Side-chain choices in a minibinder against the GreA/GreB C-terminal domain

A glutamate stands out on one helix of this target, a negative charge just a turn away from a nonpolar valine and leucine. The target is a bacterial GreA/GreB transcription elongation factor (C-terminal domain family), and its site combines helical surface with neighboring strands and loops.

Target sequence: MESLNKALVLAHIQKTLDEELAVLTRGARASFAAATDPDSRAENKYDTRTLEASYVARGQAQRVQELQSAIHLFQALTQETSSSPSIQLGSFILLDEDQYYFMGPGAGGTEITLDGKEILVITPASPLGKKLMGKRVGDRVEHRPGMGFRITLVE

The binder has 65 residues, forming two helices joined by a short loop.

Starting binder: MKKSKEEKIKKLEELIKKDEKQMKKLMKRMLKLYDKGMVSAEEVTERVLYFKQIFYIQQEEVMQQ

Structure prediction before any mutation:
Amino acid sequence: MESLNKALVLAHIQKTLDEELAVLTRGARASFAAATDPDSRAENKYDTRTLEASYVARGQAQRVQELQSAIHLFQALTQETSSSPSIQLGSFILLDEDQYYFMGPGAGGTEITLDGKEILVITPASPLGKKLMGKRVGDRVEHRPGMGFRITLVE
Amino acid sequence: MKKSKEEKIKKLEELIKKDEKQMKKLMKRMLKLYDKGMVSAEEVTERVLYFKQIFYIQQEEVMQQ
């Protein structure tokens, strides 16, 4: 049992999400600039091109807002001082003593490395996340035929 | 200080290409995680939308040259 700190795990997840948000925000601003730039409109004599750029800009803004919402939910988790013996949103999880997961309220697929160990954010929407919800230390989960894991830590 | 419009566009293109490279790496990883059952198809789709939209804008700009 290694001494990974849940608070440090959350801080590294937060940093990673902030970096992704910066990338999305730059892309959304570039799309908005292209859609509203008078010179781009003058070069786009077809209404369809300007309209498509506007759709792209709005879609990217929606994506940015969705990521911002996930970041706020992760920020709320940093205020929690209690843990649950059953896996729930906010649980830090170890499978087979070598696979680290964080059950997040969003941002599934986010990965961090802390003290040489990789930690993956999963959500209840994923196949693995669905199977882990509500489980406790000692429980087994068969993720795929012939691929079973034992839960060895929940914080 | 209007001289910099073309320079501004070129700087935006450079930034978009840098971001595109980072998003391509994320995309490849997300697909691998999906194959392993670690993320949902919807989660892959959410991350893919950013890359598709950036690529679409770059094609529009090339076609207008």

Every structure and binding outcome here comes from computation, and none from experiment. Each variant makes substitutions in the reference, the best binder so far, and is compared with it.

1. What does Ser40Thr/Ala41Lys do, where the binder's loop meets helix 2? Result: predicted binding is essentially unchanged, and the reference stays. Thr40 keeps serine's contact with target Ala125 and adds Ser126, while position 41 has no steady partner before or after. Binder Arg29 stops packing against target Glu111.

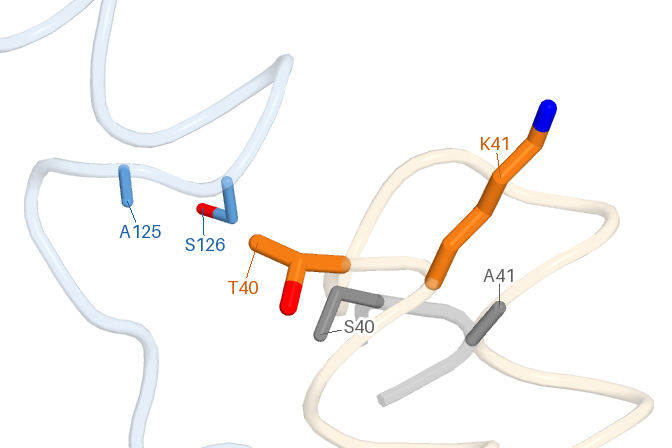
Ser40Thr/Ala41Lys near target Ala125 and Ser126, with old side chains gray, new ones orange and target residues blue. Dashes in these pictures mark polar contacts in a single prediction; some don't hold up in repeat predictions, and the text doesn't count them.

2. How does Asp19Arg/Ser40Trp fare, in helix 1 and the loop? Result: a large predicted loss, with no reliable placement of the binder. In the reference, Asp19 pairs with target Arg26 and Ser40 rests against target Ala125. Charge repulsion or the bulk of tryptophan could be responsible.

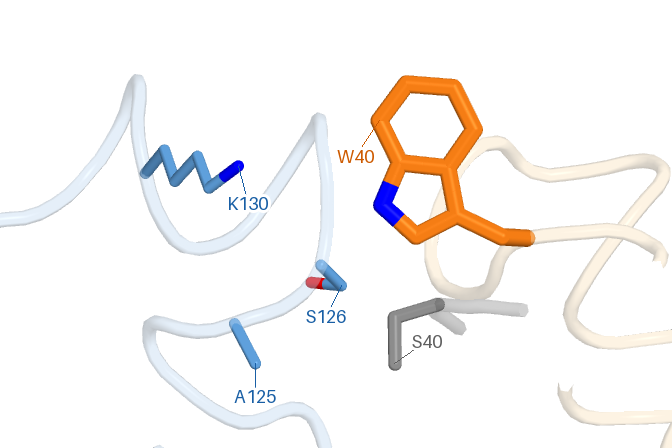
Ser40Trp overlaid on the reference pose, with target Ala125, Ser126 and Lys130.

3. What follows from Arg29Ala/Glu60Asp, which shortens a side chain in each helix? Result: the variant ranks far worse, and its bound arrangement is uncertain. Alanine cannot reproduce Arg29's packing and salt bridge with target Glu111, whereas Glu60 only grazes target Arg49. These contacts alone do not establish why the loss is so large.

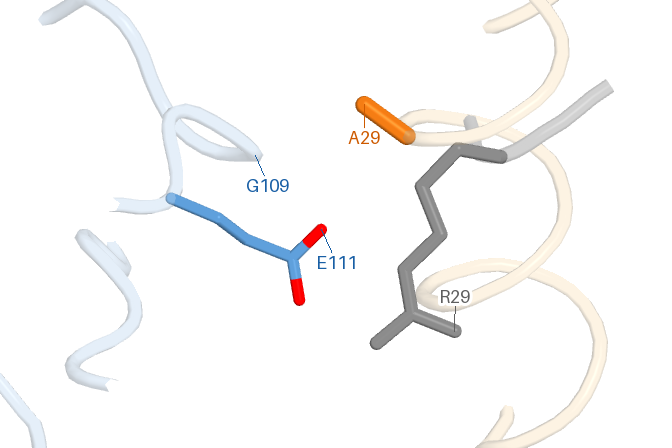
Arg29Ala overlaid on the reference pose, with target Gly109 and Glu111.

4. Where does Leu15Asp/Arg47Thr rank, again altering both helices? Result: far worse, with no dependable model of the complex. Leu15 normally lies against target Arg26. Arg47, although near the like charge of target Arg63, forms a salt bridge to target Glu20 and a hydrogen bond to Thr110. Threonine probably cannot span those partners, though either substitution may contribute.

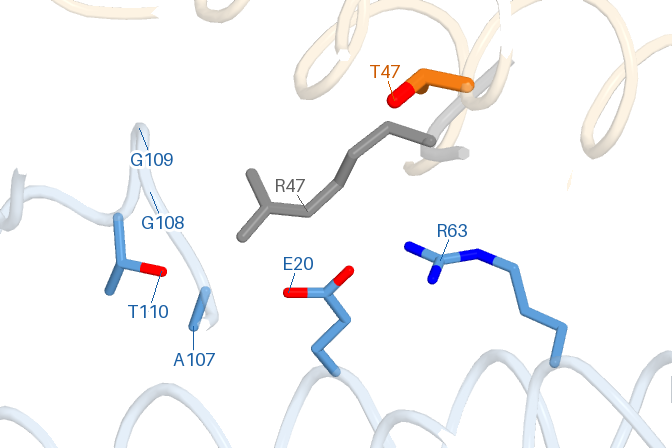
Arg47Thr overlaid on the reference pose, with target Glu20, Arg63 and Thr110.

5. What about Lys5Asn/Arg47Phe, which puts an aromatic ring in helix 2? Result: predicted affinity falls sharply, and the binder finds no convincing position. Lys5's contact with target Asp39 is at stake, as are Arg47's polar bonds. Phenylalanine offers bulk but no charge or hydrogen-bond donor, which plausibly makes it a poor partner for target Glu20.

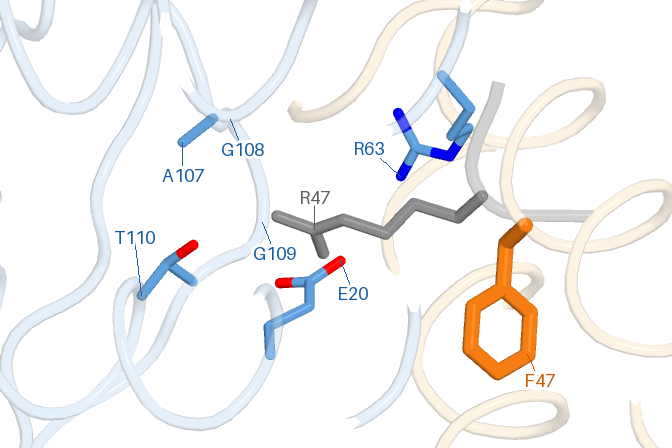
Arg47Phe overlaid on the reference pose, with target Glu20, Arg63 and Thr110.

6. How does the loop respond to Met38Leu/Ser40Thr? Result: a predicted gain, and this variant becomes the reference. Leu38 keeps methionine's hydrophobic partners, target Tyr101, Leu120 and Leu128, while Thr40 touches target Ser126 as well as Ala125. The binder shifts, bringing its Glu43 against target Gly108 and its Arg47 against target Gly109 and Thr110, while its Leu15 and Asp19 leave target Arg26. A closer fit around the target's glycines may explain the gain, but neither substitution is tested alone.

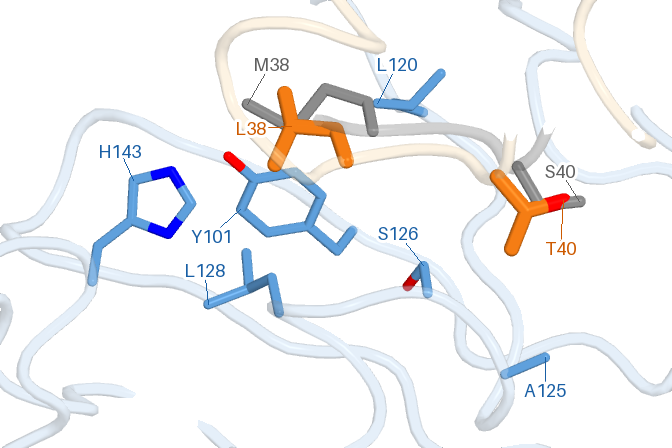
Met38Leu/Ser40Thr with target Tyr101, Leu120, Ala125, Ser126 and Leu128.

7. What happens with Glu43Leu/Phe51Ala in helix 2? Result: the modelled interaction gets much weaker, leaving no trustworthy pose. Leucine cannot make Glu43's hydrogen bond to target Thr123, and alanine lacks the ring that Phe51 lays against target Glu20. Either loss could matter.

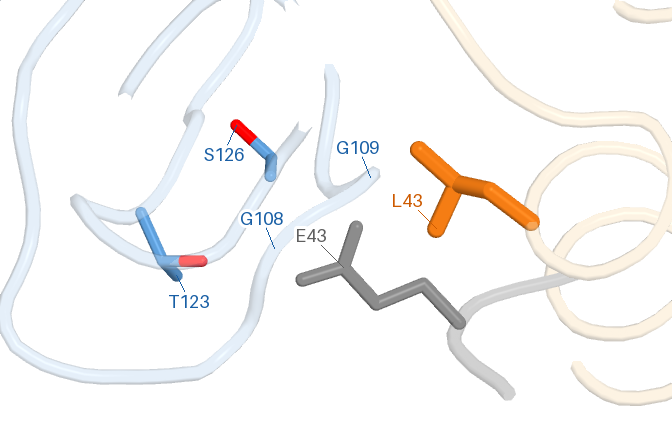
Glu43Leu with target Gly108, Gly109, Thr123 and Ser126.

8. How does Gly37Thr/Gln53Trp compare, adding bulk to the loop and helix 2? Result: it ranks far worse. Thr37 touches target Pro127 and hydrogen-bonds to His143, but Gly37's backbone bond to target Leu128 disappears. Trp53 keeps target Gln60 and trades Leu24 and Arg63 for Gly59 as the binder moves. The new contacts apparently do not make up for the old fit.

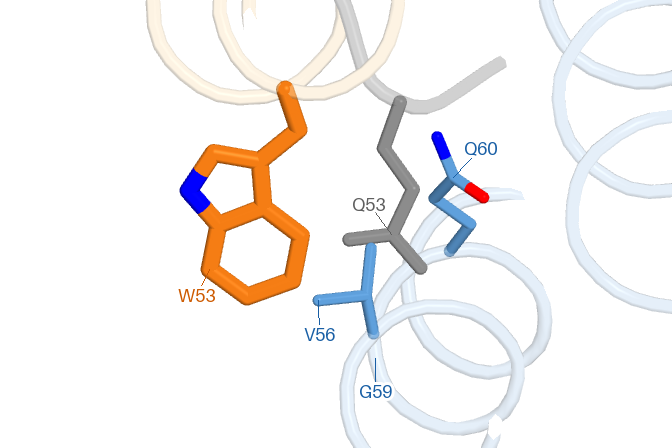
Gln53Trp with target Val56, Gly59 and Gln60, the old binder overlaid on the new pose.

9. What does Arg29Lys/Gln53Tyr bring? Result: predicted binding is reduced. Lys29 preserves the salt bridge to target Glu111, but Tyr53 leaves target Leu24 and Arg63 for Val56, retaining Gln60. In the shifted complex, binder Arg47 loses its packing against target Gly109 and Thr110. Both aromatic replacements at 53 accompany a displaced binder, suggesting that rings fit poorly there, although neither is isolated.

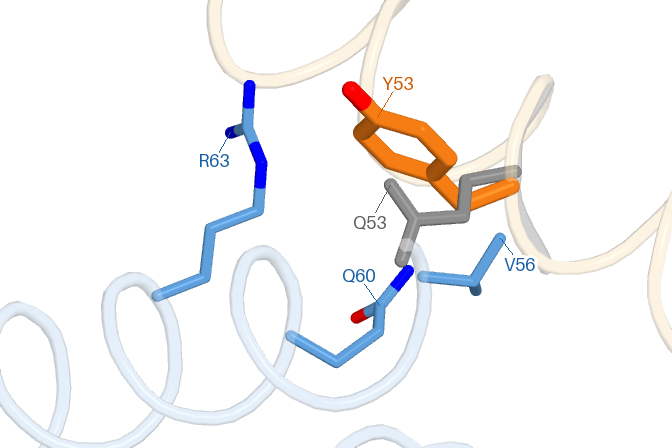
Gln53Tyr with target Val56, Gln60 and Arg63, the old binder overlaid on the new pose.

10. What comes of Leu33Val/Lys36Gln at the end of helix 1? Result: predicted affinity rises, and both substitutions are carried forward. The smaller Val33 still reaches target Leu120, while Gln36 gives up a backbone hydrogen bond to target His143 and only brushes it. Binder Leu38 exchanges target Leu120 for Ile122 and gains a backbone hydrogen bond to Ser126, and binder Arg29 packs against target Glu111 again. Together, the shorter side chains may let the loop settle better.

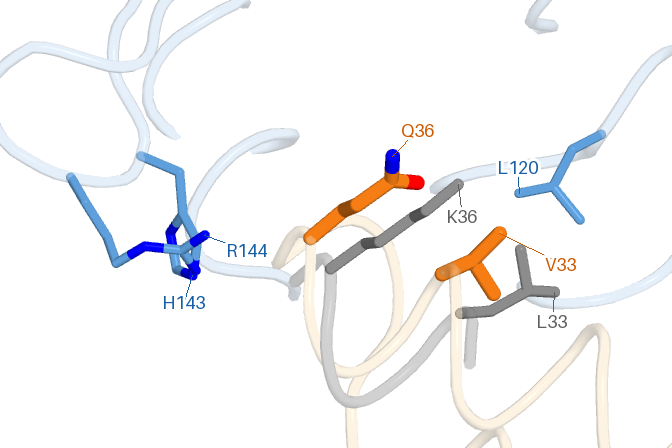
Leu33Val/Lys36Gln with target Leu120, His143 and Arg144.

11. How does Leu38Phe/Glu43Leu perform, in the loop and helix 2? Result: a large predicted loss, without a credible bound structure. Phenylalanine may crowd the space Leu38 fills among target Tyr101, Ile122 and Leu128. Leu43 again cannot hydrogen-bond to target Thr123. Its presence in two large losses casts suspicion on it without proving the case.

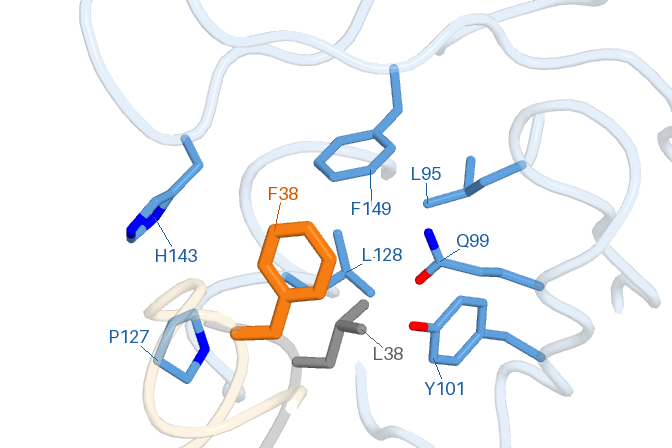
Leu38Phe with target Tyr101, Pro127, Leu128 and Phe149.

12. What is the effect of Tyr50Ile/Ile54Met/Ile57Thr, along one face of helix 2? Result: the modelled interaction gets stronger, making this the reference. Ile50 keeps target Arg63 and exchanges tyrosine's contacts with Leu67 for Leu24. Met54 retains target Glu20, Val23 and Leu24, while Thr57 keeps target Val23 and Gly27 and swaps Leu24 for Arg26. Aliphatic side chains plausibly suit the nonpolar patch, and threonine its polar edge, but the credit belongs to the set.

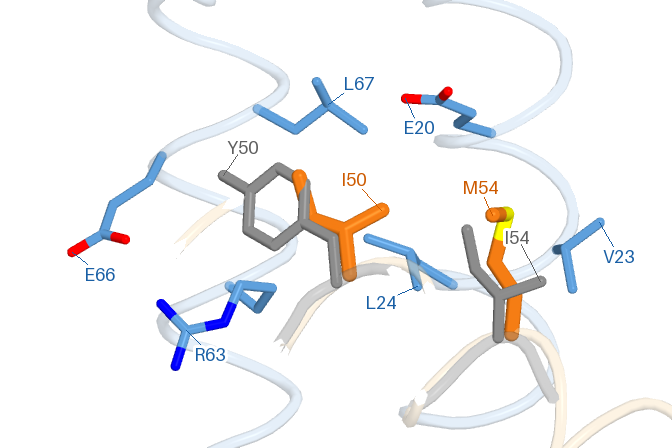
Tyr50Ile/Ile54Met with target Glu20, Val23, Leu24, Arg63 and Leu67.

13. Where does Arg47Ile/Leu49Val lead, with two beta-branched residues in helix 2? Result: predicted binding is greatly reduced. Ile47 scarcely reaches target Glu20, losing that salt bridge and the hydrogen bond to Thr110, and Val49 loses leucine's contact with target Arg63. The binder shifts, and its Leu38 parts from target Ile122 and Ser126. Three different replacements of Arg47 now accompany large losses, suggesting that its reach and charge matter.

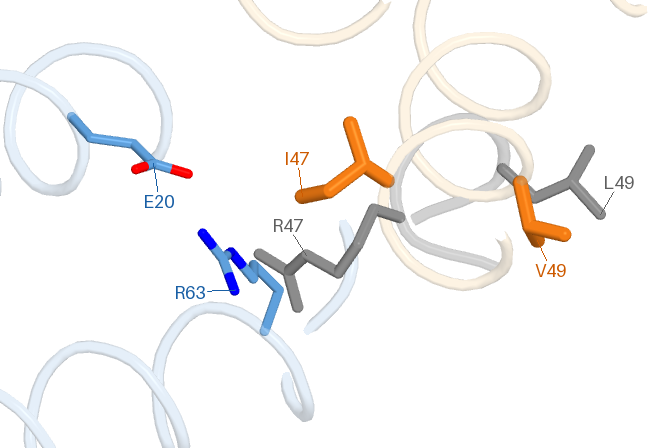
Arg47Ile/Leu49Val with target Glu20 and Arg63, the old binder overlaid on the new pose.

14. What about Lys3Leu/Tyr56Ile/Glu61Asp, toward the binder's ends? Result: it ranks about the same and is not adopted. Positions 3 and 56 have no lasting target contact in either form, and Asp61 preserves the salt bridge to target Arg26. The shorter acid seems sufficient.

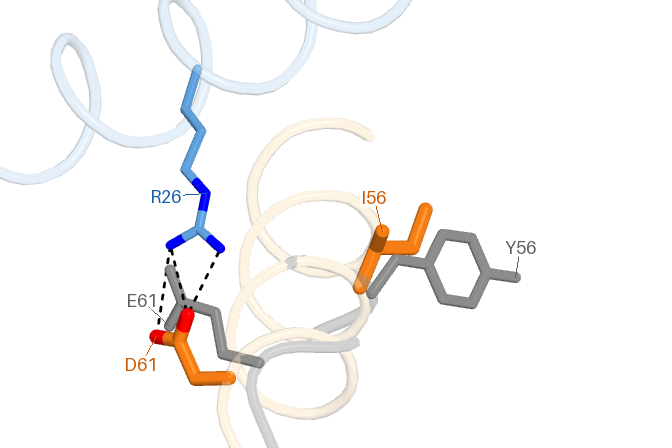
Tyr56Ile/Glu61Asp with target Arg26, the old binder overlaid on the new pose.

15. How does Leu38Ala/Leu49Phe fare, shrinking one leucine and enlarging another? Result: predicted affinity holds roughly level, and the reference stays. Ala38 loses the packing against target Tyr101, Ile122 and Leu128 but keeps the backbone bond to Ser126. Phe49 touches target Leu24 as well as Arg63. A gain may offset a loss, or the side chain at 38 may matter less than its contacts suggest.

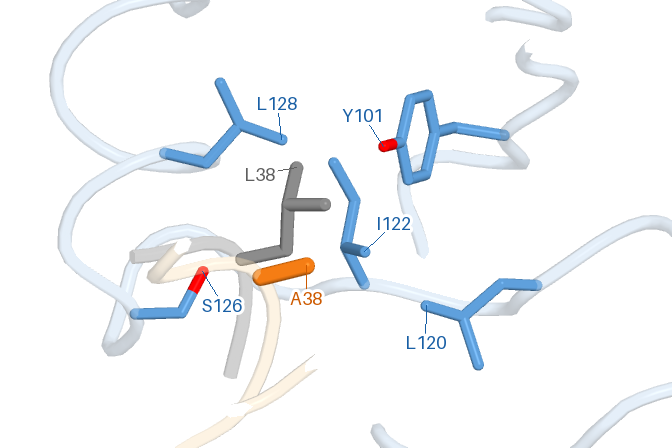
Leu38Ala with target Tyr101, Ile122, Ser126 and Leu128.

16. What follows from Asp35Tyr/Gly37Val/Phe51Asn, spread over both helices and the loop? Result: predicted affinity falls steeply, and the binder cannot be placed with confidence. In the reference, Asp35 pairs with target Arg144, Gly37 makes backbone bonds to target Ser126 and Leu128, and Phe51 only skims target Glu20. A branched side chain at 37 may distort the turn, as threonine perhaps does, but the other substitutions could contribute.

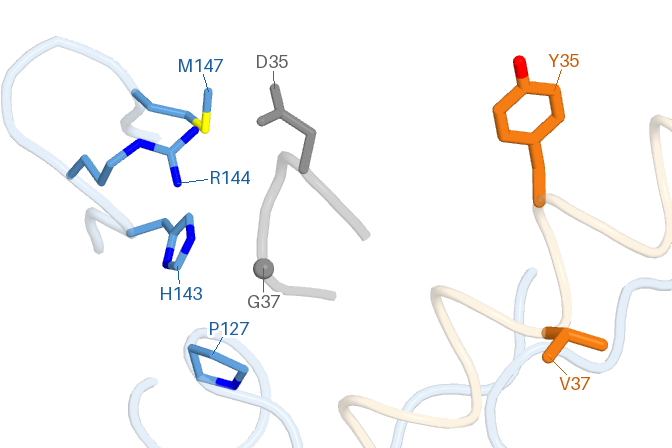
Asp35Tyr/Gly37Val overlaid on the reference pose, with target Pro127, His143, Arg144 and Met147.

17. What does Val33Met/Glu61Phe do, with a larger nonpolar residue in each helix? Result: the modelled interaction gets weaker. Met33 reaches target Glu111 as well as Leu120, but binder Asp35 loses its salt bridge to target Arg144, and binder Leu38 leaves target Ile122. Phe61 forfeits the salt bridge to target Arg26. Crowding near the loop or the missing charge could explain the loss.

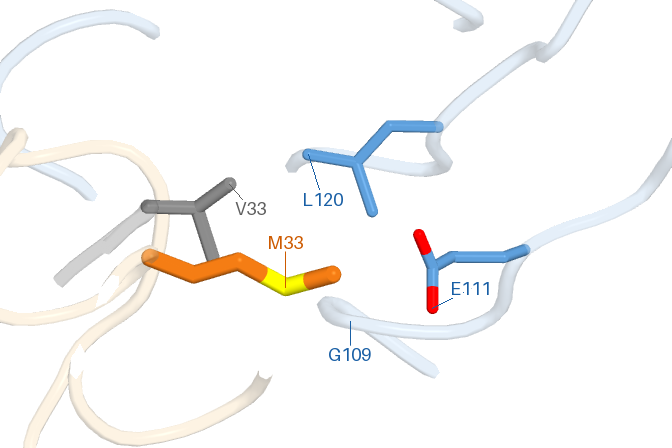
Val33Met with target Gly109, Glu111 and Leu120.

18. How does Tyr56Ile/Glu60Leu/Glu61Asp compare, late in helix 2? Result: there is no clear predicted gain or loss, so the reference stands. Positions 56 and 60 make no steady target contact, and Asp61 again pairs with target Arg26. Added nonpolar surface seems to achieve little without a partner.

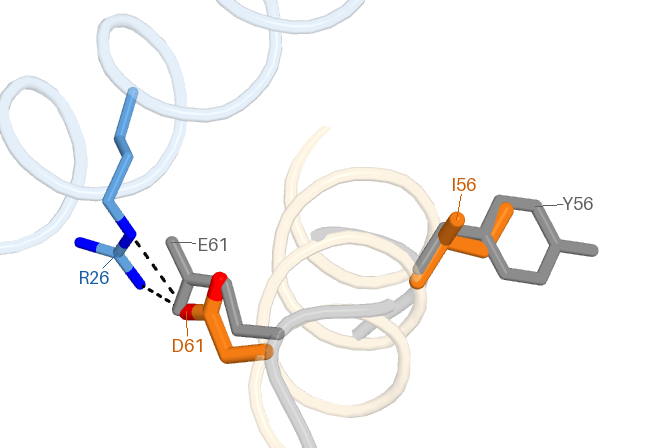
Tyr56Ile/Glu61Asp with target Arg26.

19. What happens when Arg29Gln/Asp35Asn removes two charges from helix 1? Result: predicted binding is about unchanged, and the reference is kept. Gln29 hardly touches target Glu111, and Asn35 retains only the backbone bond to target Arg144. Both salt bridges therefore appear dispensable here, so lost charge alone is a doubtful explanation for the Arg29Ala/Glu60Asp outcome.

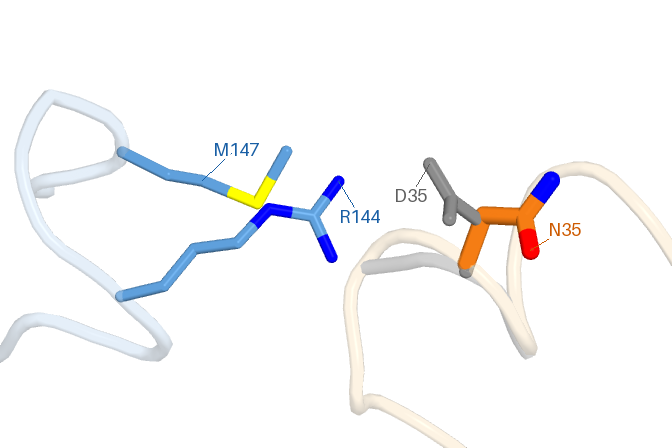
Asp35Asn with target Arg144 and Met147.

The best design overall is variant 12, which carries Leu33Val/Lys36Gln/Met38Leu/Ser40Thr/Tyr50Ile/Ile54Met/Ile57Thr. It ranks far better than the start, and its interface is predicted with confidence.

Final binder: MKKSKEEKIKKLEELIKKDEKQMKKLMKRMLKVYDQGLVTAEEVTERVLIFKQMFYTQQEEVMQQ

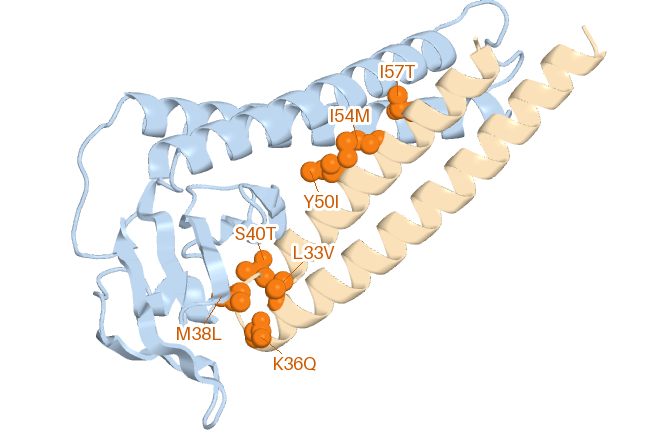
The whole final complex, with the target pale blue, the binder pale orange and side chains that differ from the start as orange spheres.

What, then, does this target want? Because substitutions come in groups, preferences at single positions remain inferences. The predictions most consistently favor a polar center on the binder: Arg47 reaching target Glu20 and Thr110, and Glu43 hydrogen-bonding to target Thr123. They also favor glycine at 37, whose backbone meets target Ser126 and Leu128.

Around that turn, the favored side chains are modest in size: Val33 against target Leu120, Gln36 against target Met147 and Phe149 in the final model, Leu38 among target Tyr101, Ile122 and Leu128, and Thr40 beside target Ala125. Alanine at 38 is tolerated alongside Phe49. On helix 2, the predictions favor nonpolar Ile50 and Met54 over the target's Val23 and Leu24 patch, flanked by the binder's polar Gln53 and Thr57, with either acid at 61 facing target Arg26.

Binder positions 3, 41 and 56 appear permissive, and 29 and 35 accept neutral amides together. The predictions argue against replacing Arg47, making 43 or 61 nonpolar, putting a branched residue at 37, or placing aromatic rings at 38, 40 or 53.